# Fitting an antibody to the helices of a stress responsive barrel protein

The target is a Stress responsive A/B Barrel Domain protein from Pseudomonadota: MIEHCVFIRFQDDVVPEKCLQLVQAFEDLQGQMDGLVSISAGHNTPFEAKSHGFEYGFIARFTSNKALLAYQADPRHQVLGAALVAHAQGGLDGIFVFDLAHS

The starting binder is an antibody Fv: VH: EVQLQQSGPELVKPGASVKMSCKASGYTFTSYNMHWVKQKPGQGLEWIGYIDPKNGDTKYNEKFKGKATLTSDKSSSTAYMELSSLASEDSAVYYCARDLEGSAFAYWGQGTLVTVSA VL: NIMMTQSPSSLAVSAGEKVTMSCKSSQSSGLKGVIALVLAWYQQKPGQSPKLLIYWLDERASGVPDRFTGSGSGTDFTLTISSVQAEDLAVYYCHQYYYGPTFGGGTKLEIK

Folding the sequences together gives this model.
């Protein structure tokens, strides 16, 4: 199992409703790809104030590395990824990715 | 300045083929997909497909599979579309268009008019 | 594929009037807002190539006047021109670019 965690530091002029819309759009991939178990999108609950500006994101769960690679190459994902880059602070610098492998 | 310069108009007979070009300048040719769009006179826009000039990968609208063939030449920064087995319904203006990294088409060529007549 | 339906097919207004035109997508269930996000509008003046006006639903492309506004949600989208100018004589197309790009049939705007 792989938890593909993607968190975004959006540009200051992107309003919260748009930020949420951008990450929630990834939930539309739910049930569209083999090996994609689930996608959940949302915003940070700032208990500890340690997000470093990455206040929105999603977690996608995959059964294997192969499934994650197929997801990344999918044209639908590429369009949604372009939307994130276009609205992230500093482009790719505003996108944090953490892939957690577990059993 | 991003520019897409298309080849001139074509007058062709039914059953023939035609190959048109789209020369790109003002950006890194291999960094963006090149799309092709059909517009019949007085009618709307219809997506044909795209080519990724980096690796030559293509994707086609199912309607145009077997009709259109997309290629490109990195060294000349030029994309090509060949239309085969031409018929009267293929008479149209054909545009090349560059996307914004998988998004909307921000840059368009001037169009190539293809007229199929006996 | 996702079908895009525009209405009306044509309209005529006087300069200075507000205009709205509609674009509807055939797909909503299982695509919870992604089409609303990846929507564009183009302007095509007579004898010219299409020009990008709006993308990402409601964001104006560079150099597009403030009188052009995109909006919508779900499957229903609107282009609004708040005070029509003579140079706005064109056909307007909506476009979804999520998967298998498709265009609406167009709305022709004429100035009386």
């Amino acid at each position: 199992m792989i938890e593909h965690c993607v968190f975004i530091r959006f540009q200051d002029d992107v309003v919260p409703e748009k930020c949420l819309q951008l990450v929630q759009a990834f939930e539309d991939l739910q049930g569209q790809m083999d090996g994609l178990v689930s996608i959940s999108a949302g915003h940070n609950t700032p208990f500890e104030a340690k997000s470093h500006g990455f206040e929105y994101g999603f977690i996608a769960r995959f059964t294997s590395n192969k499934a994650l690679l197929a997801y990344q190459a999918d044209p639908r994902h590429q369009v949604l990824g372009a939307a994130l880059v276009a609205h992230a602070q500093g482009g790719l610098d505003g996108i944090f990715v953490f892939d957690l492998a577990h059993s | 300045e991003v520019q897409l310069q298309q080849s001139g108009p074509e007058l062709v007979k039914p059953g023939a083929s035609v190959k048109m070009s789209c020369k790109a300048s003002g950006y890194t040719f291999t960094s963006y997909n090149m799309h092709w769009v059909k517009q019949k006179p007085g009618q709307g826009l219809e997506w044909i497909g795209y080519i990724d000039p980096k690796n030559g990968d293509t994707k086609y609208n199912e309607k145009f599979k077997g009709k259109a063939t997309l290629t490109s030449d990195k060294s000349s920064s030029t994309a090509y579309m060949e239309l085969s087995s031409l018929a009267s319904e293929d008479s149209a203006v054909y545009y090349c268009a560059r996307d914004l990294e998988g998004s909307a088409f921000a840059y368009w060529g001037q169009g190539t008019l293809v007229t199929v007549s006996a | 594929n996702i079908m895009m339906t525009q209405s009306p097919s044509s309209l005529a207004v006087s300069a200075g009037e507000k205009v709205t035109m509609s674009c509807k997508s055939s797909q909503s269930s299982g695509l919870k807002g992604v089409i609303a996000l990846v929507l564009a509008w183009y302007q095509q003046k007579p004898g010219q190539s299409p020009k990008l006006l709006i993308y990402w639903l409601d964001e104006r492309a560079s150099g597009v006047p403030d009188r052009f506004t995109g909006s919508g949600s779900g499957t229903d989208f609107t282009l609004t021109i708040s005070s029509v100018q003579a140079e706005d004589l064109a056909v307007y197309y909506c476009h979804q670019y999520y998967y298998g790009p498709t265009f609406g049939g167009g709305t022709k705007l004429e100035i009386k």

The site is mostly helical, with one stretch running from target K18 toward the loop residue Q32 and another from R76 to H87. At the start, CDR-L1 lies against target L22, A25, D28 and L80, CDR-L2 gathers around K18 and H87, and CDR-L3 meets R76.

Binder residues carry a VH or VL prefix, and residues without one belong to the target. Numbering is sequential along each chain. All structures and binding effects described here are computed predictions, not measurements.

## The light-chain loops at K18, D28 and R76

The first design, VL K32N + VL W56L, is strongly disfavored by the calculation relative to the start. VL K32 only grazes target D28, whereas VL W56 rests on A83, A86 and H87 and hydrogen-bonds to K18 through its backbone. The mutant cannot be placed reliably. Losing the broad tryptophan ring is a plausible cause, though the two mutations are not tested separately.

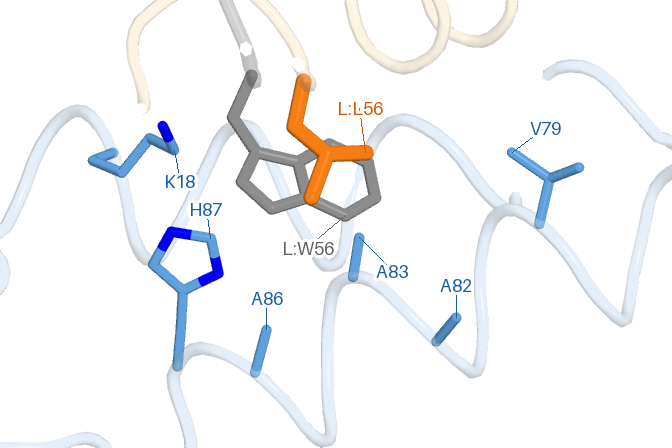
VL W56L near target K18, A83, A86 and H87, with the old side chain in gray, the new one in orange and target residues in blue. The close-ups each come from a single predicted structure, whose polar contacts are dashed; the discussion ignores those that don't recur across predictions.

VL V34A + VL Y98F is a better predicted binder than the start and becomes the best design so far. VL V34 lies against target L80, while the smaller alanine contacts D28 and forms a backbone hydrogen bond to it. VL F98 keeps the tyrosine's contact with R76 and also reaches L80. The pair may work by letting one loop approach D28 while the other covers the leucine.

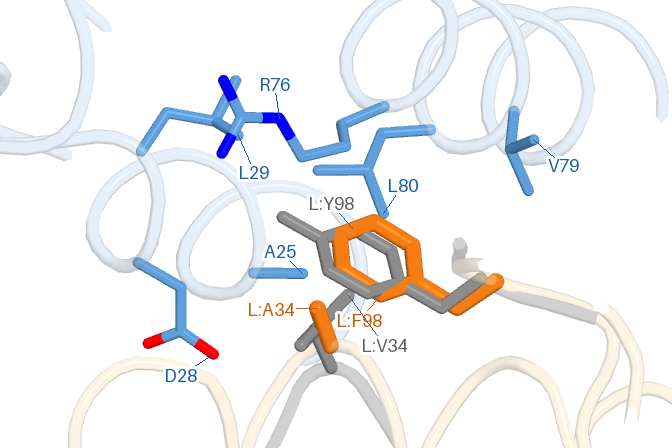
VL V34A + VL Y98F with target D28, R76 and L80.

Adding VL D58W gives a much poorer predicted binder. The aspartate forms a salt bridge with target K18, and with tryptophan no dependable pose emerges. The lost charge pairing, the added bulk or both could be responsible.

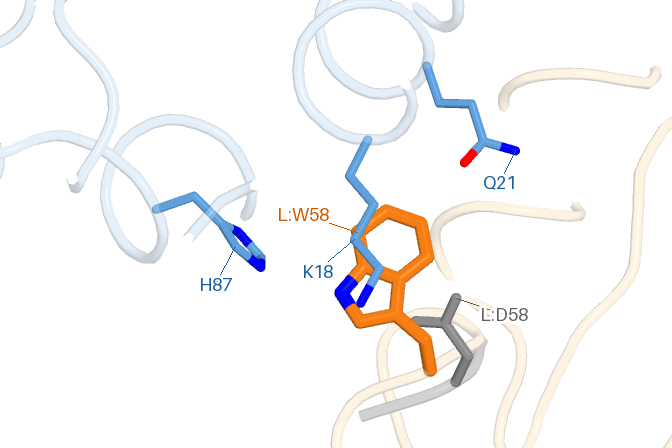
VL D58W beside target K18, Q21 and H87.

VL G30D + VL F98D is heavily disfavored against the best design so far. VL G30 sits at the edge of target D28, and VL F98 covers R76 and L80. The mutant's placement is uncertain, but one aspartate could repel D28, while the other removes a ring suited to the nonpolar L80.

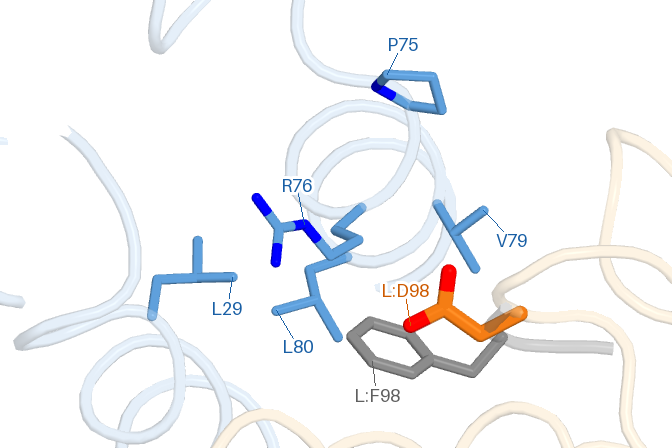
VL F98D, overlaid on the earlier design's pose, near target R76, V79 and L80.

With VL D58M + VL E59F, predicted binding is far poorer. Both original side chains form salt bridges with target K18, and VL E59 also touches and hydrogen-bonds to H87. No convincing complex results, probably because nonpolar replacements leave the lysine without its charged partners.

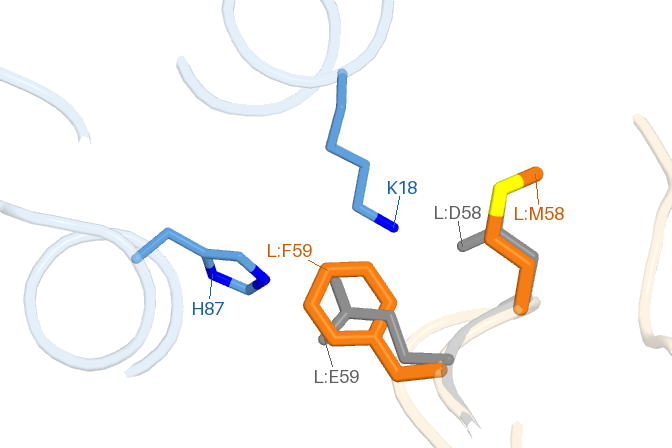
VL D58M + VL E59F, overlaid on the earlier design's pose, with target K18 and H87.

## CDR-L1 along the D28 helix

VL L31F + VL G33R is favored by the calculation, and both mutations are carried forward. VL L31 contacts only target D28, while phenylalanine extends to Q32 and R76 as well. VL R33 keeps the glycine's backbone hydrogen bond to D28, lies along Q24, A25 and D28, and forms salt bridges with E27 and D28. A long, positive side chain is a natural match for this acidic patch.

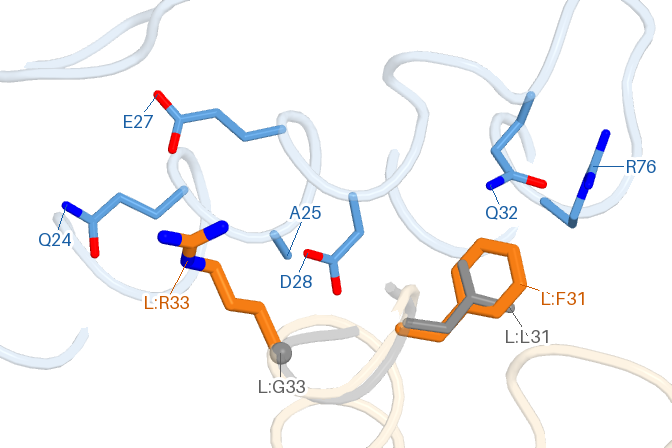
VL L31F + VL G33R among target Q24, E27, D28, Q32 and R76.

VL F31L + VL L37N is a poorer predicted binder than the best design so far. Leucine at VL 31 gives up target Q32 and R76. VL N37 retains the contact with L22, adds A25 and hydrogen-bonds to the backbone of Q21. That bond apparently cannot offset the lost ring, the cost of placing an amide against nonpolar residues, or both.

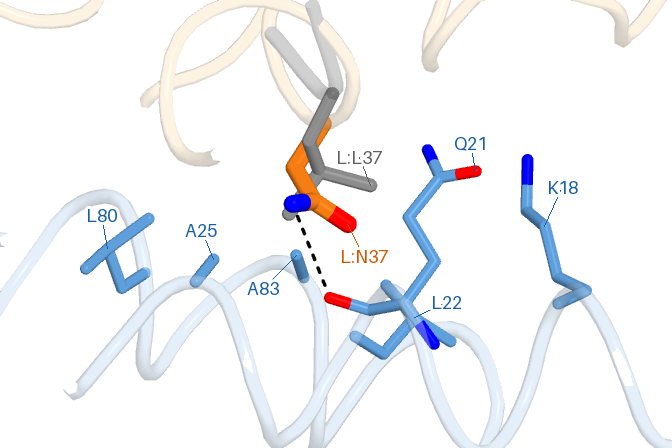
VL L37N facing target Q21, L22 and A25.

## CDR-H3 beside V79

VH G102L is a better predicted binder and joins the best design so far. Glycine hardly reaches target V79, but leucine settles against Q78, V79 and A82. Elsewhere, VL Y97 gains contact with V79 and VL W56 loses contact with A82. The benefit could come from the new packing or from replacing a flexible glycine and so steadying the loop.

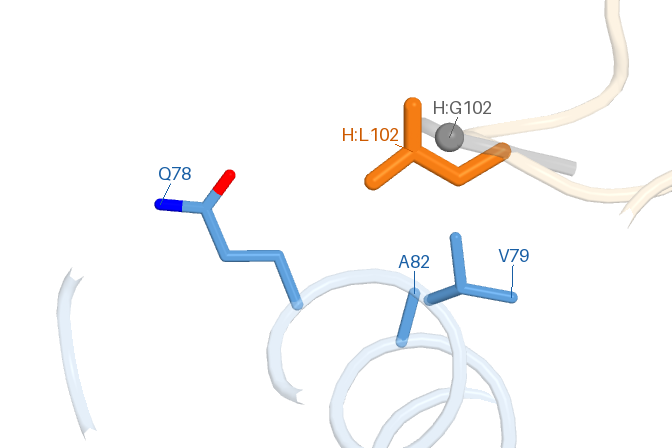
VH G102L against target Q78, V79 and A82.

## Light-chain side chains facing Q32 and L22

On its own, VL F31L is disfavored by the calculation. The ring's contacts with target D28, Q32 and R76 shrink to a light brush with D28 and Q32. VL R33 also loses its contact with A25 and its salt bridge to D28. This single mutation shows that phenylalanine contributes in its own right, perhaps partly by positioning the nearby arginine.

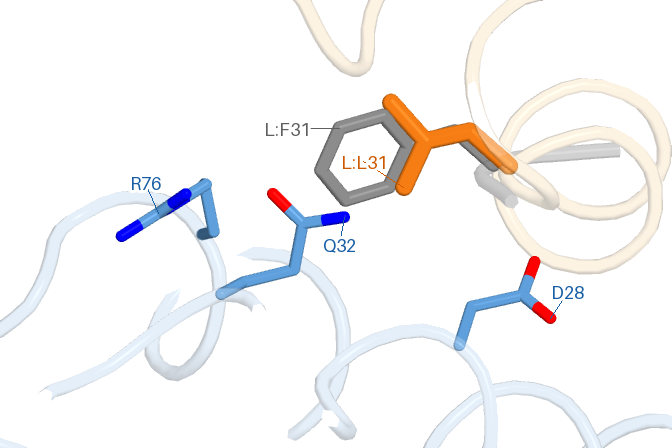
VL F31L with target D28, Q32 and R76.

VL F31I + VL Y97W is a much poorer predicted binder. Isoleucine only skims target D28 and Q32, while tryptophan touches V79 as the tyrosine does. VL R33 loses A25, and VL F98 loses V79. The result fits a preference for a ring at VL 31, although the bulkier VL W97 may share the blame.

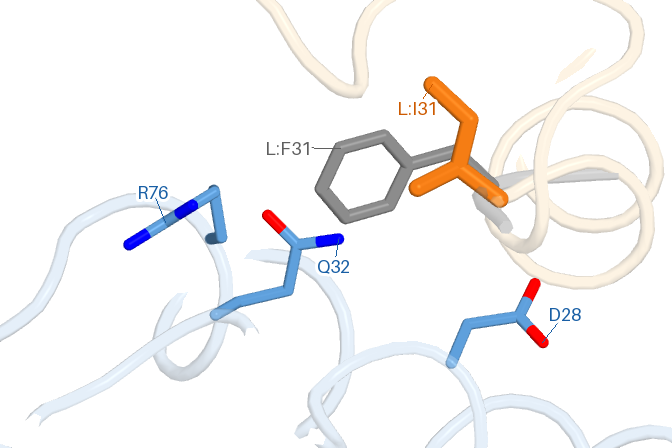
VL F31I near target D28, Q32 and R76.

VL L37F + VL W56Y is disfavored relative to the best design so far. VL L37 touches target L22, and phenylalanine adds K18, Q21 and A25. VL Y56 preserves the tryptophan's contacts, while target L80 trades its contact with VL F98 for one with VL A34. The contacts offer no clear explanation, though a larger residue at VL 37 may shift how the loops sit.

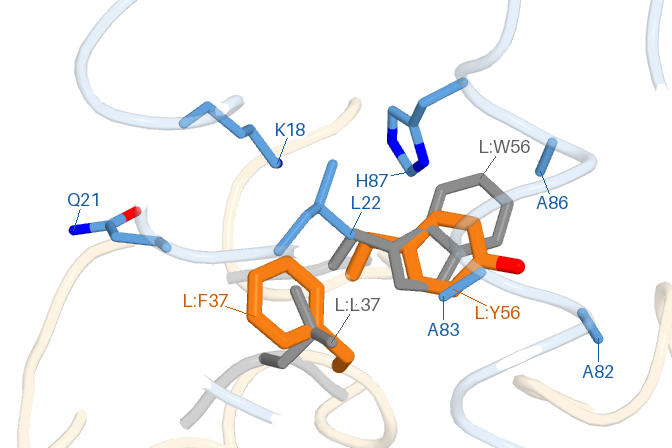
VL L37F + VL W56Y among target K18, Q21, L22, A83 and H87.

VL F31K makes a poorer predicted binder. Lysine has only glancing contact with target D28 and Q32, and none with R76. Even beside an aspartate, a flexible positive side chain seems unable to replace the flat surface of phenylalanine.

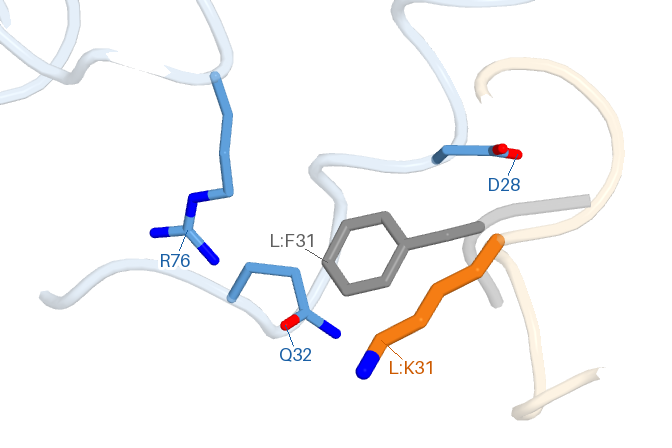
VL F31K beside target D28, Q32 and R76.

For VL F31N + VL L37F, the calculation is strongly unfavorable. Asparagine scarcely reaches target D28 and Q32, while VL F37 spreads from L22 onto K18 and Q21. VL R33 loses its packing and salt bridge with D28, and VL W56 loses its backbone hydrogen bond to K18. Together the mutations appear to unsettle both ends of this helix.

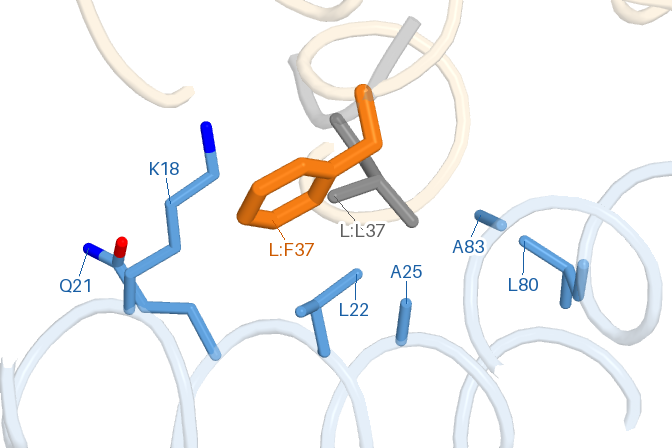
VL L37F facing target K18, Q21 and L22.

## The surface around R76 and V79

VL F98Y is disfavored against the best design so far. Tyrosine keeps the contacts with target R76, V79 and L80 and adds a hydrogen bond to the backbone of R76, but VL Y97 loses V79. Burying the hydroxyl may cost more than its bond returns. This suggests that phenylalanine also contributes to the earlier gain from VL V34A + VL Y98F.

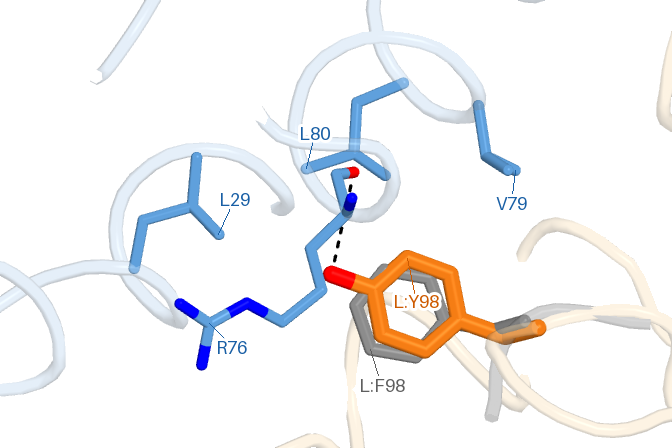
VL F98Y with target R76, V79 and L80.

VH L102A + VL Y97A leaves predicted binding about level and is not carried forward. The leucine's contacts with target Q78, V79 and A82 and the tyrosine's with V79 each dwindle to a faint touch on V79. The contacts do not explain why this costs so little. Alanine may preserve the benefit of replacing glycine at VH 102, or the two mutations may offset each other.

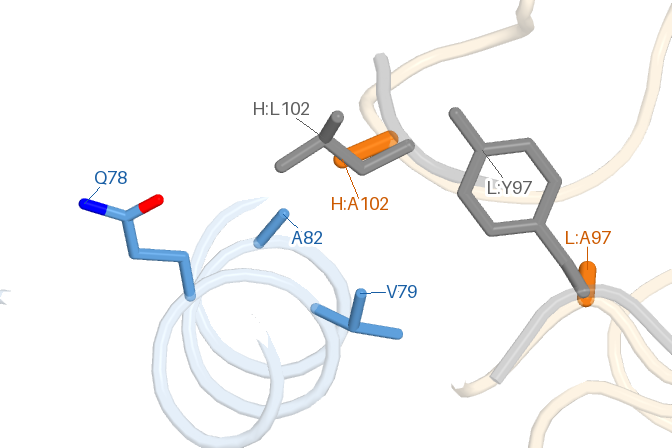
VH L102A + VL Y97A near target Q78, V79 and A82.

VL V38R is a far poorer predicted binder. Valine sits at the fringe of target V79, while arginine presses against it and hydrogen-bonds to its backbone. VL F31 gains L29, but VH L102 loses Q78 and V79, and VL E59 no longer rests on H87. Fitting a long, charged side chain beside this nonpolar surface probably displaces other parts of the interface.

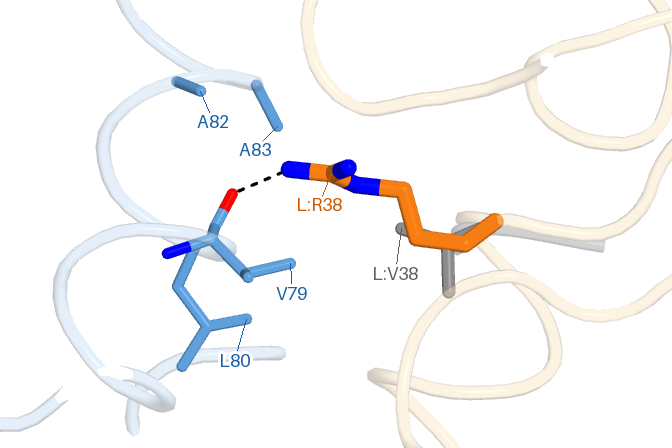
VL V38R against target V79, L80, A82 and A83.

## The CDR-L1 backbone at D28

VL K32E is favored by the calculation and is kept. Lysine and glutamate make the same backbone hydrogen bond to target D28, so the direct contact does not explain the gain. Elsewhere, VL L37 picks up A83 and VL V38 closes onto V79, suggesting that the loop sits more snugly.

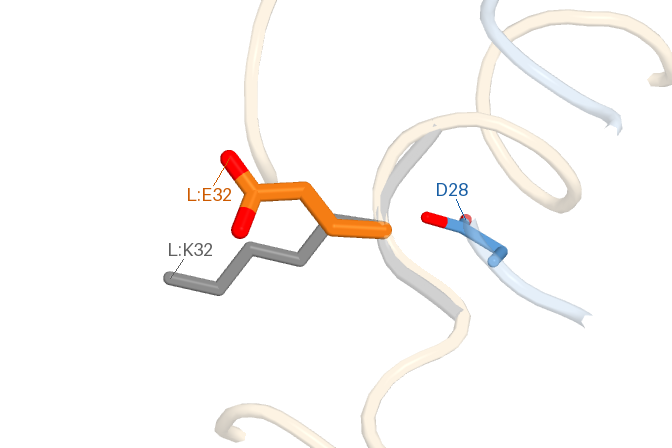
VL K32E beside target D28.

## The interface as a whole

The best design overall combines VH G102L + VL L31F + VL K32E + VL G33R + VL V34A + VL Y98F. It is a far better predicted binder than the start, and its interface is modelled with confidence.

Its sequence is: VH: EVQLQQSGPELVKPGASVKMSCKASGYTFTSYNMHWVKQKPGQGLEWIGYIDPKNGDTKYNEKFKGKATLTSDKSSSTAYMELSSLASEDSAVYYCARDLELSAFAYWGQGTLVTVSA VL: NIMMTQSPSSLAVSAGEKVTMSCKSSQSSGFERAIALVLAWYQQKPGQSPKLLIYWLDERASGVPDRFTGSGSGTDFTLTISSVQAEDLAVYYCHQYFYGPTFGGGTKLEIK

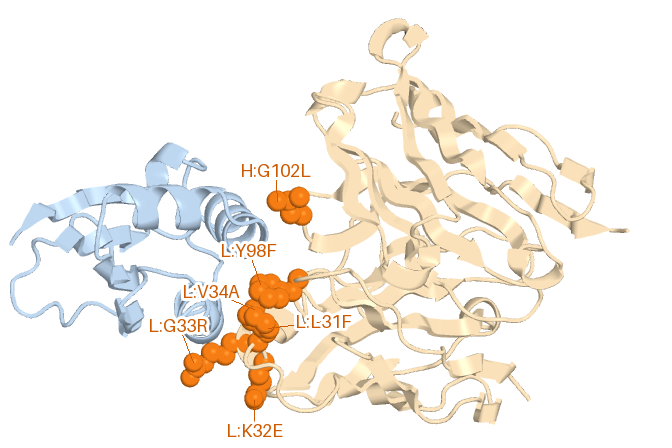
The whole final complex, with the target in pale blue, the binder in pale orange and side chains that differ from the start as orange spheres.

Around target D28, the predictions favor a loop that offers backbone hydrogen bonds, here from VL E32, VL R33 and VL A34, with the arginine also pairing with E27. Glutamate is preferred to lysine at VL 32, while the arginine and alanine are supported only as members of paired mutations. VL 31 does best with phenylalanine, which rests on Q32 in the final model. Every design that replaces it fares worse.

At target K18 and H87, the calculation favors keeping the acidic VL D58 and VL E59, with the broad ring of VL W56 covering A83, A86 and H87. On the mostly nonpolar surface nearby, it favors VL F98 over R76, V79 and L80, and the modestly sized VL L37 and VL V38 at L22 and V79. Leucine is preferred to glycine at VH 102, though its full bulk may not be needed.

The predictions argue against removing the acids that face K18, giving up the ring at VL 31, or putting polar or oversized side chains at VL 37, VL 38 or VL 98. Designs that gain a side-chain hydrogen bond at those last positions are still poorer predicted binders, so each new contact has to be weighed against what it disturbs.